User: The target is a bacterial KR domain-containing protein: MKLKRRVAIVTGGASGIGAATVRRFVAEGATVVLTDLSERGELLAHELAGAGYAVRSSRVDVTRKHEVRELVAAVVLEFDRLDIMVANAGIAQQAVPVESLTSEAWR

The starting nanobody, numbered sequentially like the target, is: QVQLVESGGGLVQPGRSLRLSCAASGYTVGIGRFAWYRQAPGKQRELVASITGRGDISYADSVKGRFTISRDNGKNTVYLQMNSLKPEDTAVYYCNVRGGEYWGQGTQVTVSS

Predicted complex (target, then binder):
């Protein structure tokens, strides 16, 4: 599993490319926190958690900087690390391995 | 979608034991940082015990040596074993995923002679 014990945030994770990314990341052994403002995010997380994958959802408005900061802080408190952030705002998708950034004290 | 359901509270005499359970759905217990909190009447909610995904455990000073937090990943459940209960342990006990916004409804523990 390529992402075993990794912790990822996937923004816009309930539809399209975001949902595919979430499914691929959990299949590779990652813990995933997906964000979506819709109930589809909660439904996807529930489906995948019921199948035994390491996942939860969070309702975060990614256009609000303080909500994104709070999400990152919550994820680090909850899981003791954050390795991957996938910025899937709108249609575009962007993934950055956290090893190439600063440590879990990351802002 | 994430639900935390506490159980195991009750009325007991001082010196007795209770085991609280927090059954989770929509969240895999073994990955997150779970905590037990308690709130006595007229007081603020206080942290009692926590366990991280890596298994690091901490306790409030008032319960060290008497309470034990644990988890069973197969049952997707977190436990709080409460031994040598005292009247000051009387409170509603809540299970929480730290960092998330998920709380249970609470279970009442009353320690009275």
């Amino acid at each position: 599993m390529k992402l075993k014990r990794r912790v990822a945030i996937v923004t816009g994770g309930a539809s399209g490319i975001g949902a595919a990314t979430v499914r691929r990341f959990v299949a590779e052994g990652a813990t995933v926190v997906l964000t979506d403002l819709s109930e589809r995010g909660e439904l996807l997380a529930h489906e995948l958690a019921g199948a035994g994958y390491a996942v939860r959802s969070s309702r975060v408005d990614v256009t609000r900087k303080h909500e994104v900061r709070e999400l990152v802080a919550a994820v680090v408190l909850e899981f003791d690390r954050l390795d991957i952030m996938v910025a899937n705002a709108g249609i575009a998708q962007q993934a950055v391995p956290v090893e190439s950034l600063t440590s879990e004290a990351w802002r | 979608q994430v639900q935390l359901v506490e159980s195991g509270g009750g009325l007991v005499q001082p010196g007795r034991s209770l085991r609280l359970s927090c059954a989770a759905s929509g969240y895999t217990v073994g990955i997150g940082r779970f905590a037990w909190y308690r709130q006595a009447p007229g007081k603020q909610r206080e942290l009692v015990a926590s366990i991280t995904g890596r298994g690091d455990i901490s306790y409030a000073d008032s319960v060290k040596g008497r309470f034990t937090i644990s988890r069973d990943n197969g049952k997707n459940t977190v436990y709080l074993q409460m031994n040598s209960l005292k009247p000051e342990d009387t409170a509603v006990y809540y299970c929480n995923v730290r960092g998330g916004e998920y709380w249970g409804q609470g279970t009442q523990v009353t320690v009275s002679s």

All structures and binding effects here are predictions, plausible but unmeasured.

What does R54F/G99F do to the binder? Neither R54 in CDR2 nor G99 in CDR3 has known contacts, since the starting design cannot be placed reliably.

Advisor: The predicted effect is negative. Two added aromatic rings leave the placement just as uncertain, so no contacts explain the drop. The starting design remains the running best.

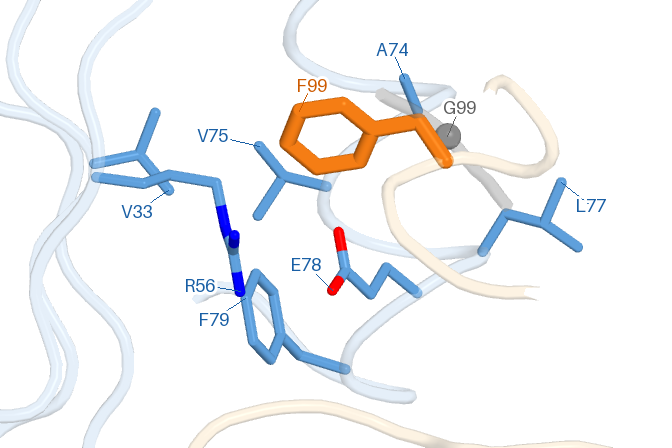
G99F, with the old side chain gray, the new one orange and target residues, including A74, L77 and E78, blue. Each close-up shows one of several predicted models, with close polar atoms joined by dashes; a bond that most other predictions lack is treated as absent in the text.

User: What about R33N/G99Y, in CDR1 and CDR3, again with no contacts to go on?

Advisor: This mutant is inferior by the score and is dropped. It also lacks a dependable pose, leaving the cause open.

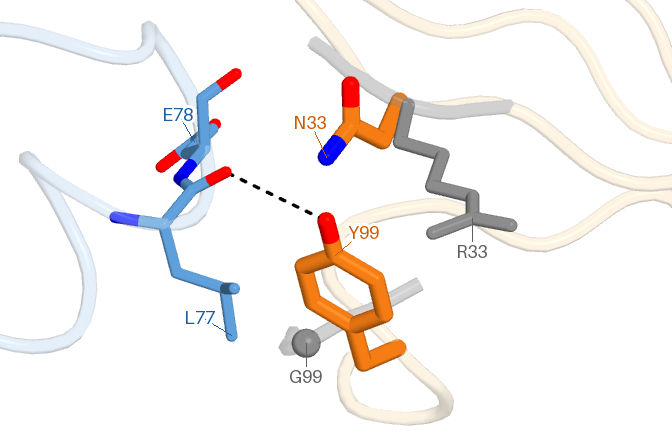
G99Y and R33N near target L77 and E78, with the old binder laid onto the new pose.

User: R33K/R98A replaces arginines in CDR1 and CDR3, neither with an established partner. What happens?

Advisor: Predicted binding is improved, and this becomes the running best. A credible pose appears: binder K33 forms a backbone-to-backbone hydrogen bond with target E78, while binder A98 grazes target A74, L77 and E78. Removing a long, charged side chain may let CDR3 approach that partly hydrophobic patch, but the two changes cannot be credited separately.

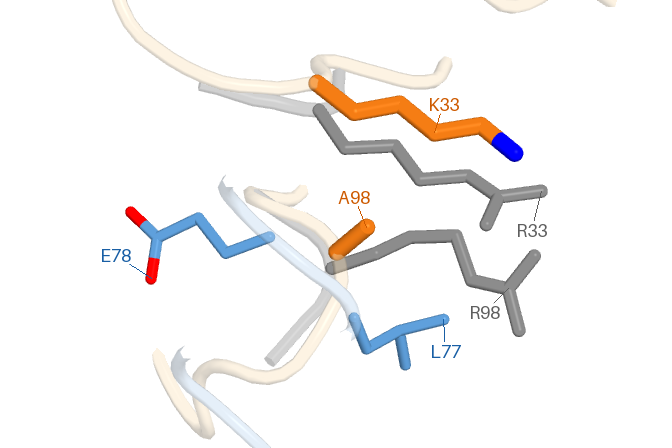
R33K and R98A with target L77 and E78.

User: From there, what about T52S/S58N/G99A? Binder T52 and S58 in CDR2 make no lasting contact, and G99 brushes target A74 and L77.

Advisor: The predicted effect is negative, so the running best stays. The pose becomes uncertain. Even a methyl group at 99 might crowd the target helix, though the CDR2 changes could also be responsible.

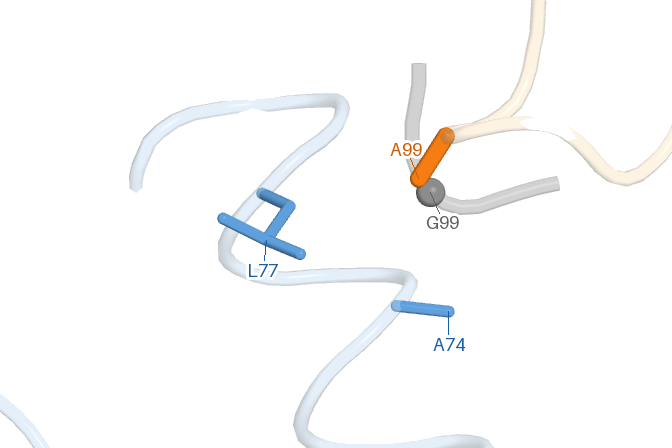
G99A with target A74 and L77.

User: And I31L/S58N? Binder I31 in CDR1 rests against target A54 and F79, while S58 has no steady partner.

Advisor: Predicted binding is sharply reduced, and the mutant is discarded. No reliable pose remains. Leucine keeps the hydrophobic character of isoleucine, so the old contacts offer no clear explanation.

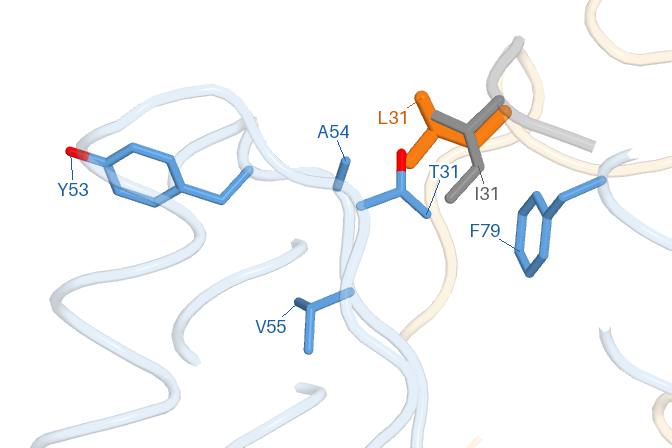
I31L with target residues including A54, V55 and F79.

User: How does G32P/V97I/A98F fare? Binder G32 skims target E78 and F79, V97 lies against E78, and A98 lightly meets A74, L77 and E78.

Advisor: It is far inferior by the score and is not kept. The binder can no longer be placed with confidence. Proline restricts the backbone beside the K33 hydrogen bond, and both CDR3 changes add bulk; any of these could disturb the fit.

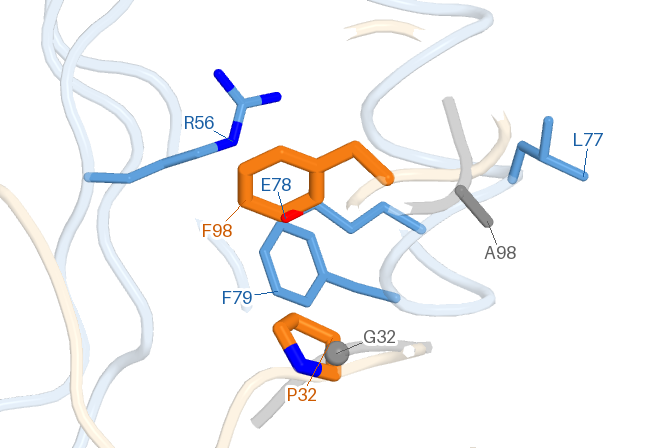
A98F and G32P laid onto the earlier pose, near target R56, L77, E78 and F79.

User: What about Y27M/G32F? Binder Y27 in CDR1 lies against target R56, E78 and F79 and hydrogen-bonds to E78. G32 just reaches E78 and F79.

Advisor: The predicted effect is strongly negative, leaving the running best in place. The pose is unresolved. Methionine lacks tyrosine's ring and hydroxyl, and phenylalanine may not fit where glycine sits.

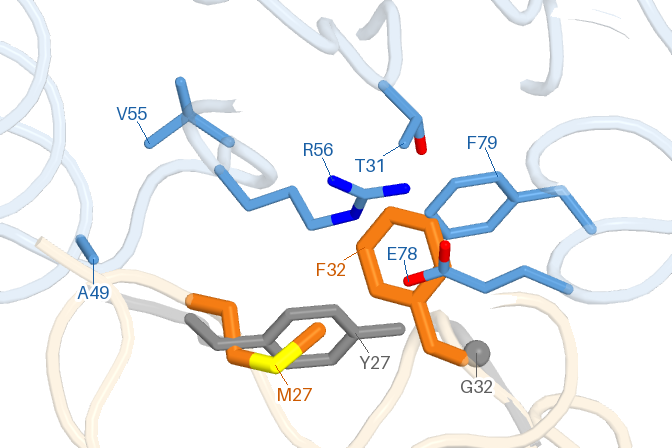
Y27M and G32F laid onto the earlier pose, near target R56, E78 and F79.

User: Y27D/I31T makes two binder positions more polar: the tyrosine on target R56, E78 and F79, and the isoleucine on A54 and F79. The result?

Advisor: Predicted binding is greatly reduced, and neither change carries forward. No trustworthy pose emerges. Both changes shrink the surface available for packing, and aspartate could also repel target E78.

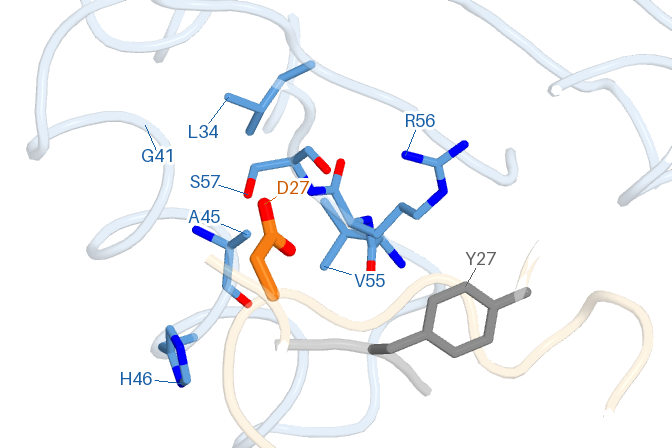
Y27D laid onto the earlier pose, near target H46, V55 and R56.

User: And Y27M/G32V/G99M? Besides binder Y27, with its packing and its bond to target E78, this replaces the glycines that brush target E78 and F79, and A74 and L77.

Advisor: By the score it is much inferior, so it is set aside. Its placement is uncertain. Losing the tyrosine may be enough, but both glycines also give way to bulkier, less flexible residues.

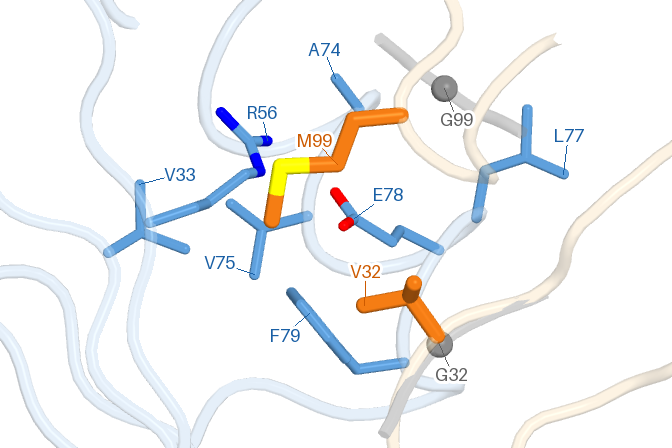
G99M and G32V laid onto the earlier pose, near target A74, L77, E78 and F79.

User: What does Y27F/K33R do? Binder Y27 hydrogen-bonds to target E78 as well as packing there, and K33 bonds to E78 backbone to backbone.

Advisor: The predicted effect is large and negative, and the running best holds. The pose loses definition despite the conservative chemistry. Phenylalanine keeps the ring without the hydroxyl, suggesting that the hydrogen bond matters, but the return of arginine at 33 is an equally possible cause.

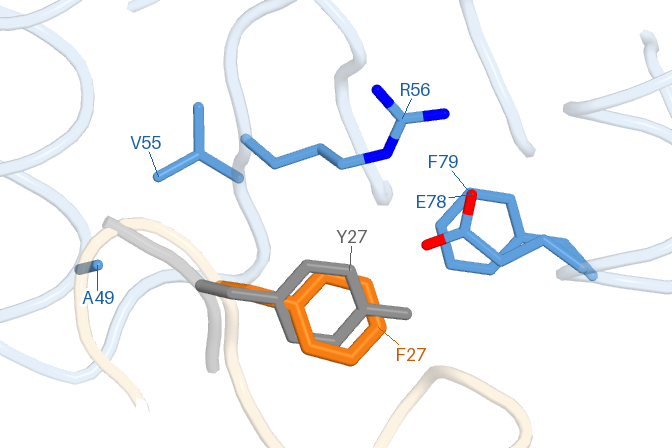
Y27F laid onto the earlier pose, near target R56, E78 and F79.

User: How about T28F/Y102S? Binder T28 in CDR1 hydrogen-bonds to the backbone of target Y53, and Y102 in CDR3 to that of target S57.

Advisor: Predicted binding is heavily reduced, so both changes are dropped. There is no dependable pose. Phenylalanine has no hydroxyl and serine has a much shorter reach than tyrosine, so both bonds are plausibly lost.

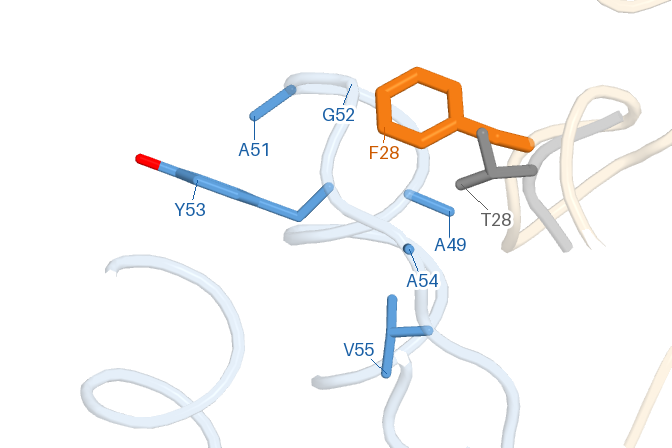
T28F laid onto the earlier pose, near target Y53, A54 and V55.

User: And G26Y/G99L? Binder G26 in CDR1 grazes target H46, A49, V55 and R56, and G99 grazes A74 and L77.

Advisor: This mutant is far inferior by the score and is passed over. It finds no convincing position on the target. A light contact need not mean spare room: these glycines may allow a close approach or a necessary loop shape.

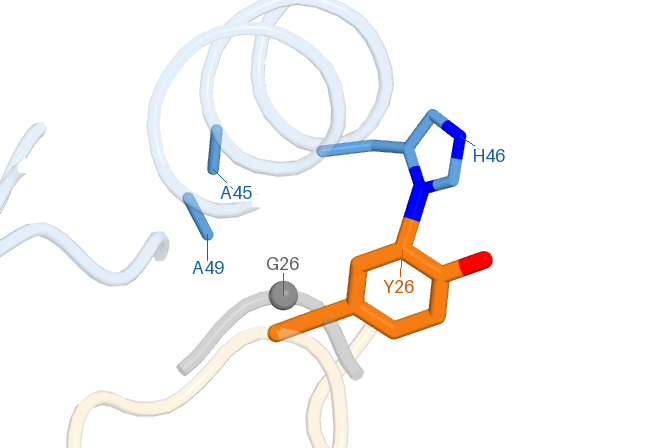
G26Y with target A45, H46 and A49.

User: What about I31L/K33H? Binder I31 sits on target A54 and F79, and K33 makes the backbone bond to E78.

Advisor: The predicted effect is strongly negative, and the running best is retained. The pose is unreliable. Histidine could in principle make the same backbone bond, so the contacts do not settle which change is at fault.

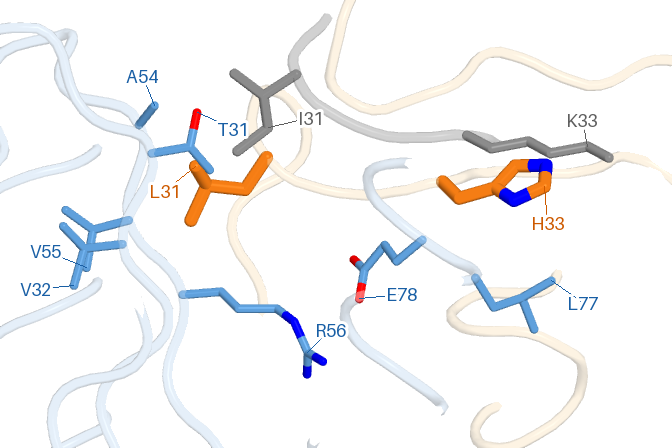
I31L and K33H with target residues including A54, R56, L77 and E78.

User: I31R/G99Y replaces the binder's isoleucine on target A54 and F79 and its glycine beside A74 and L77. How does it do?

Advisor: Predicted binding is much reduced, and the mutant is rejected. No clear pose survives. Arginine brings charge to a hydrophobic contact near target R56, while tyrosine may be too bulky at 99.

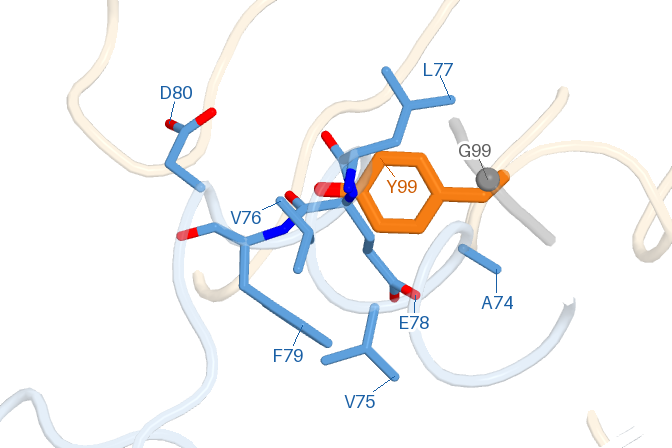
G99Y laid onto the earlier pose, near target A74, L77 and E78.

User: And Y27D/A98P? Binder Y27 contacts target R56, E78 and F79, and A98 sits lightly against A74, L77 and E78.

Advisor: It is markedly inferior by the score, so nothing carries over. The placement is again in doubt. Aspartate gives up the aromatic packing, and proline may distort CDR3.

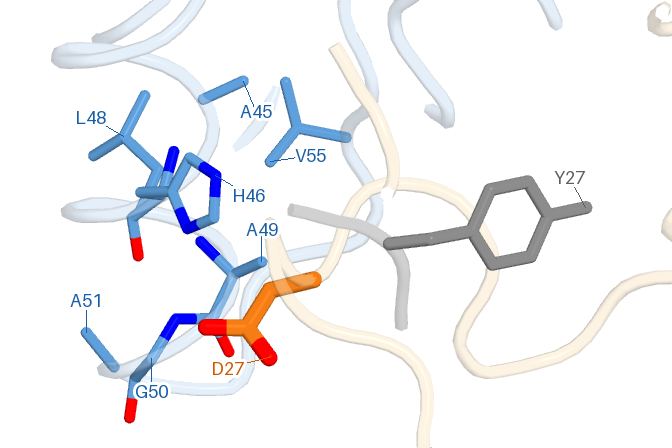
Y27D laid onto the earlier pose, near target H46, A49 and V55.

User: What happens with T28I/I31A/Y102F? Binder T28 and Y102 bond to the target backbone at Y53 and S57, and I31 rests on A54 and F79.

Advisor: A large negative effect is predicted, and the running best stands. The binder has no secure pose. Two hydroxyls and much of a hydrophobic side chain disappear together, so the likely costs cannot be separated.

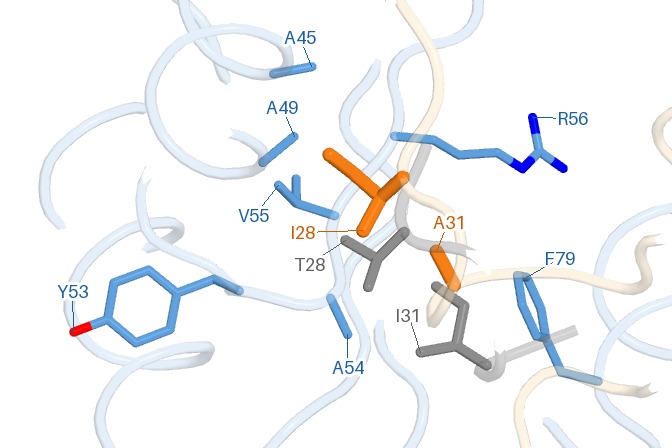
I31A and T28I with target residues including Y53, A54 and F79.

User: How about I31L/E101H? Binder I31 lies on target A54 and F79, and E101 in CDR3 has no steady contact.

Advisor: Predicted binding is greatly improved, making this the running best. The pose shifts. Binder L31 packs against target A54, R56 and F79, and K33 gains a salt bridge to target D80. Binder R54 comes close to target R5, a like charge. The binder loses its Q1 contact with target E42, its V2 contact with R56 and its T28 bond to Y53.

H101 has no steady partner either, but removing a negative charge may ease the approach to target E78 and D80. Since I31L also appears in two inferior mutants, its value seems to depend on the accompanying change, or E101H may supply the gain.

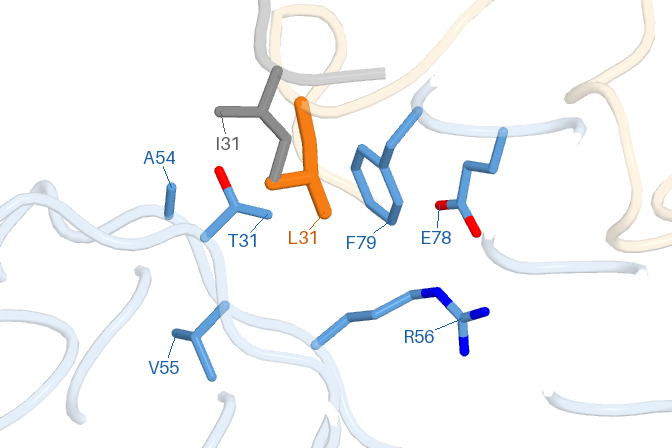
I31L with target residues including A54, R56 and F79.

User: On that background, what does F34M/T52G/D56N do? Binder F34 in CDR1 and D56 in CDR2 have no lasting contacts, and T52 just reaches target D80.

Advisor: It is superior by the score and takes over as the running best. Binder M34 and G52 make no steady contact, N56 brushes target D80, and K33 now also packs against E78. Neutralizing binder D56 may relieve repulsion from D80, while the other changes may adjust the loops; none is isolated.

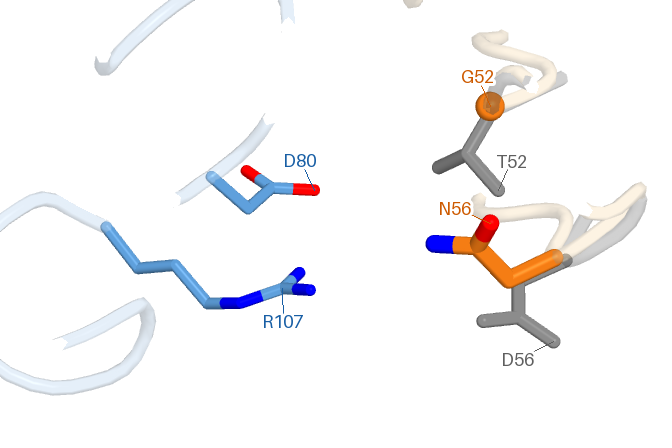
D56N and T52G with target D80 and R107.

User: And Y27N/K33N? Binder Y27 packs against target R56 and E78 and hydrogen-bonds to E78. K33 has its backbone bond and packing with E78, plus the salt bridge to D80.

Advisor: The predicted effect is strongly negative, so the running best stays. The pose becomes uncertain. Short, neutral asparagine probably replaces neither the ring's packing nor the lysine's reach and charge.

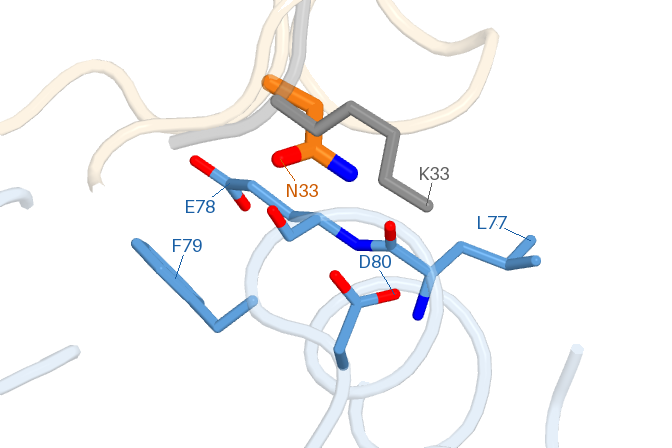
K33N laid onto the earlier pose, near target L77, E78, F79 and D80.

User: Which design is best overall, and what does this target want?

Advisor: The best carries I31L/R33K/F34M/T52G/D56N/R98A/E101H. It is far superior to the start by the score, with a confidently predicted interface: QVQLVESGGGLVQPGRSLRLSCAASGYTVGLGKMAWYRQAPGKQRELVASIGGRGNISYADSVKGRFTISRDNGKNTVYLQMNSLKPEDTAVYYCNVAGGHYWGQGTQVTVSS

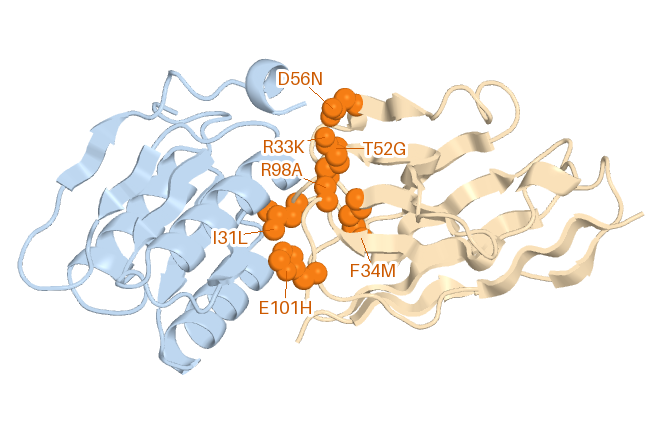
The whole final complex, with the target pale blue, the binder pale orange and side chains that differ from the start as orange spheres.

The predictions favor a binder centered on target E78 and its neighbors. In CDR1, they favor tyrosine at 27 to pack against target R56 and E78 and hydrogen-bond to E78, hydrophobic leucine at 31 against A54, R56 and F79, and lysine at 33 to contact E78 and pair with D80. In CDR3, compact nonpolar side chains suit the surface, with V97 on target E78 and A98 on L77. Binder R54 also packs against target R5, although their like charges make its benefit uncertain.

Every mutant alters several positions, so individual preferences remain inferences. With that limit, the predictions favor avoiding acidic residues at binder positions 56 and 101, proline at 32 or 98, replacement of Y27 or K33, and larger side chains in place of G26, G32 and G99.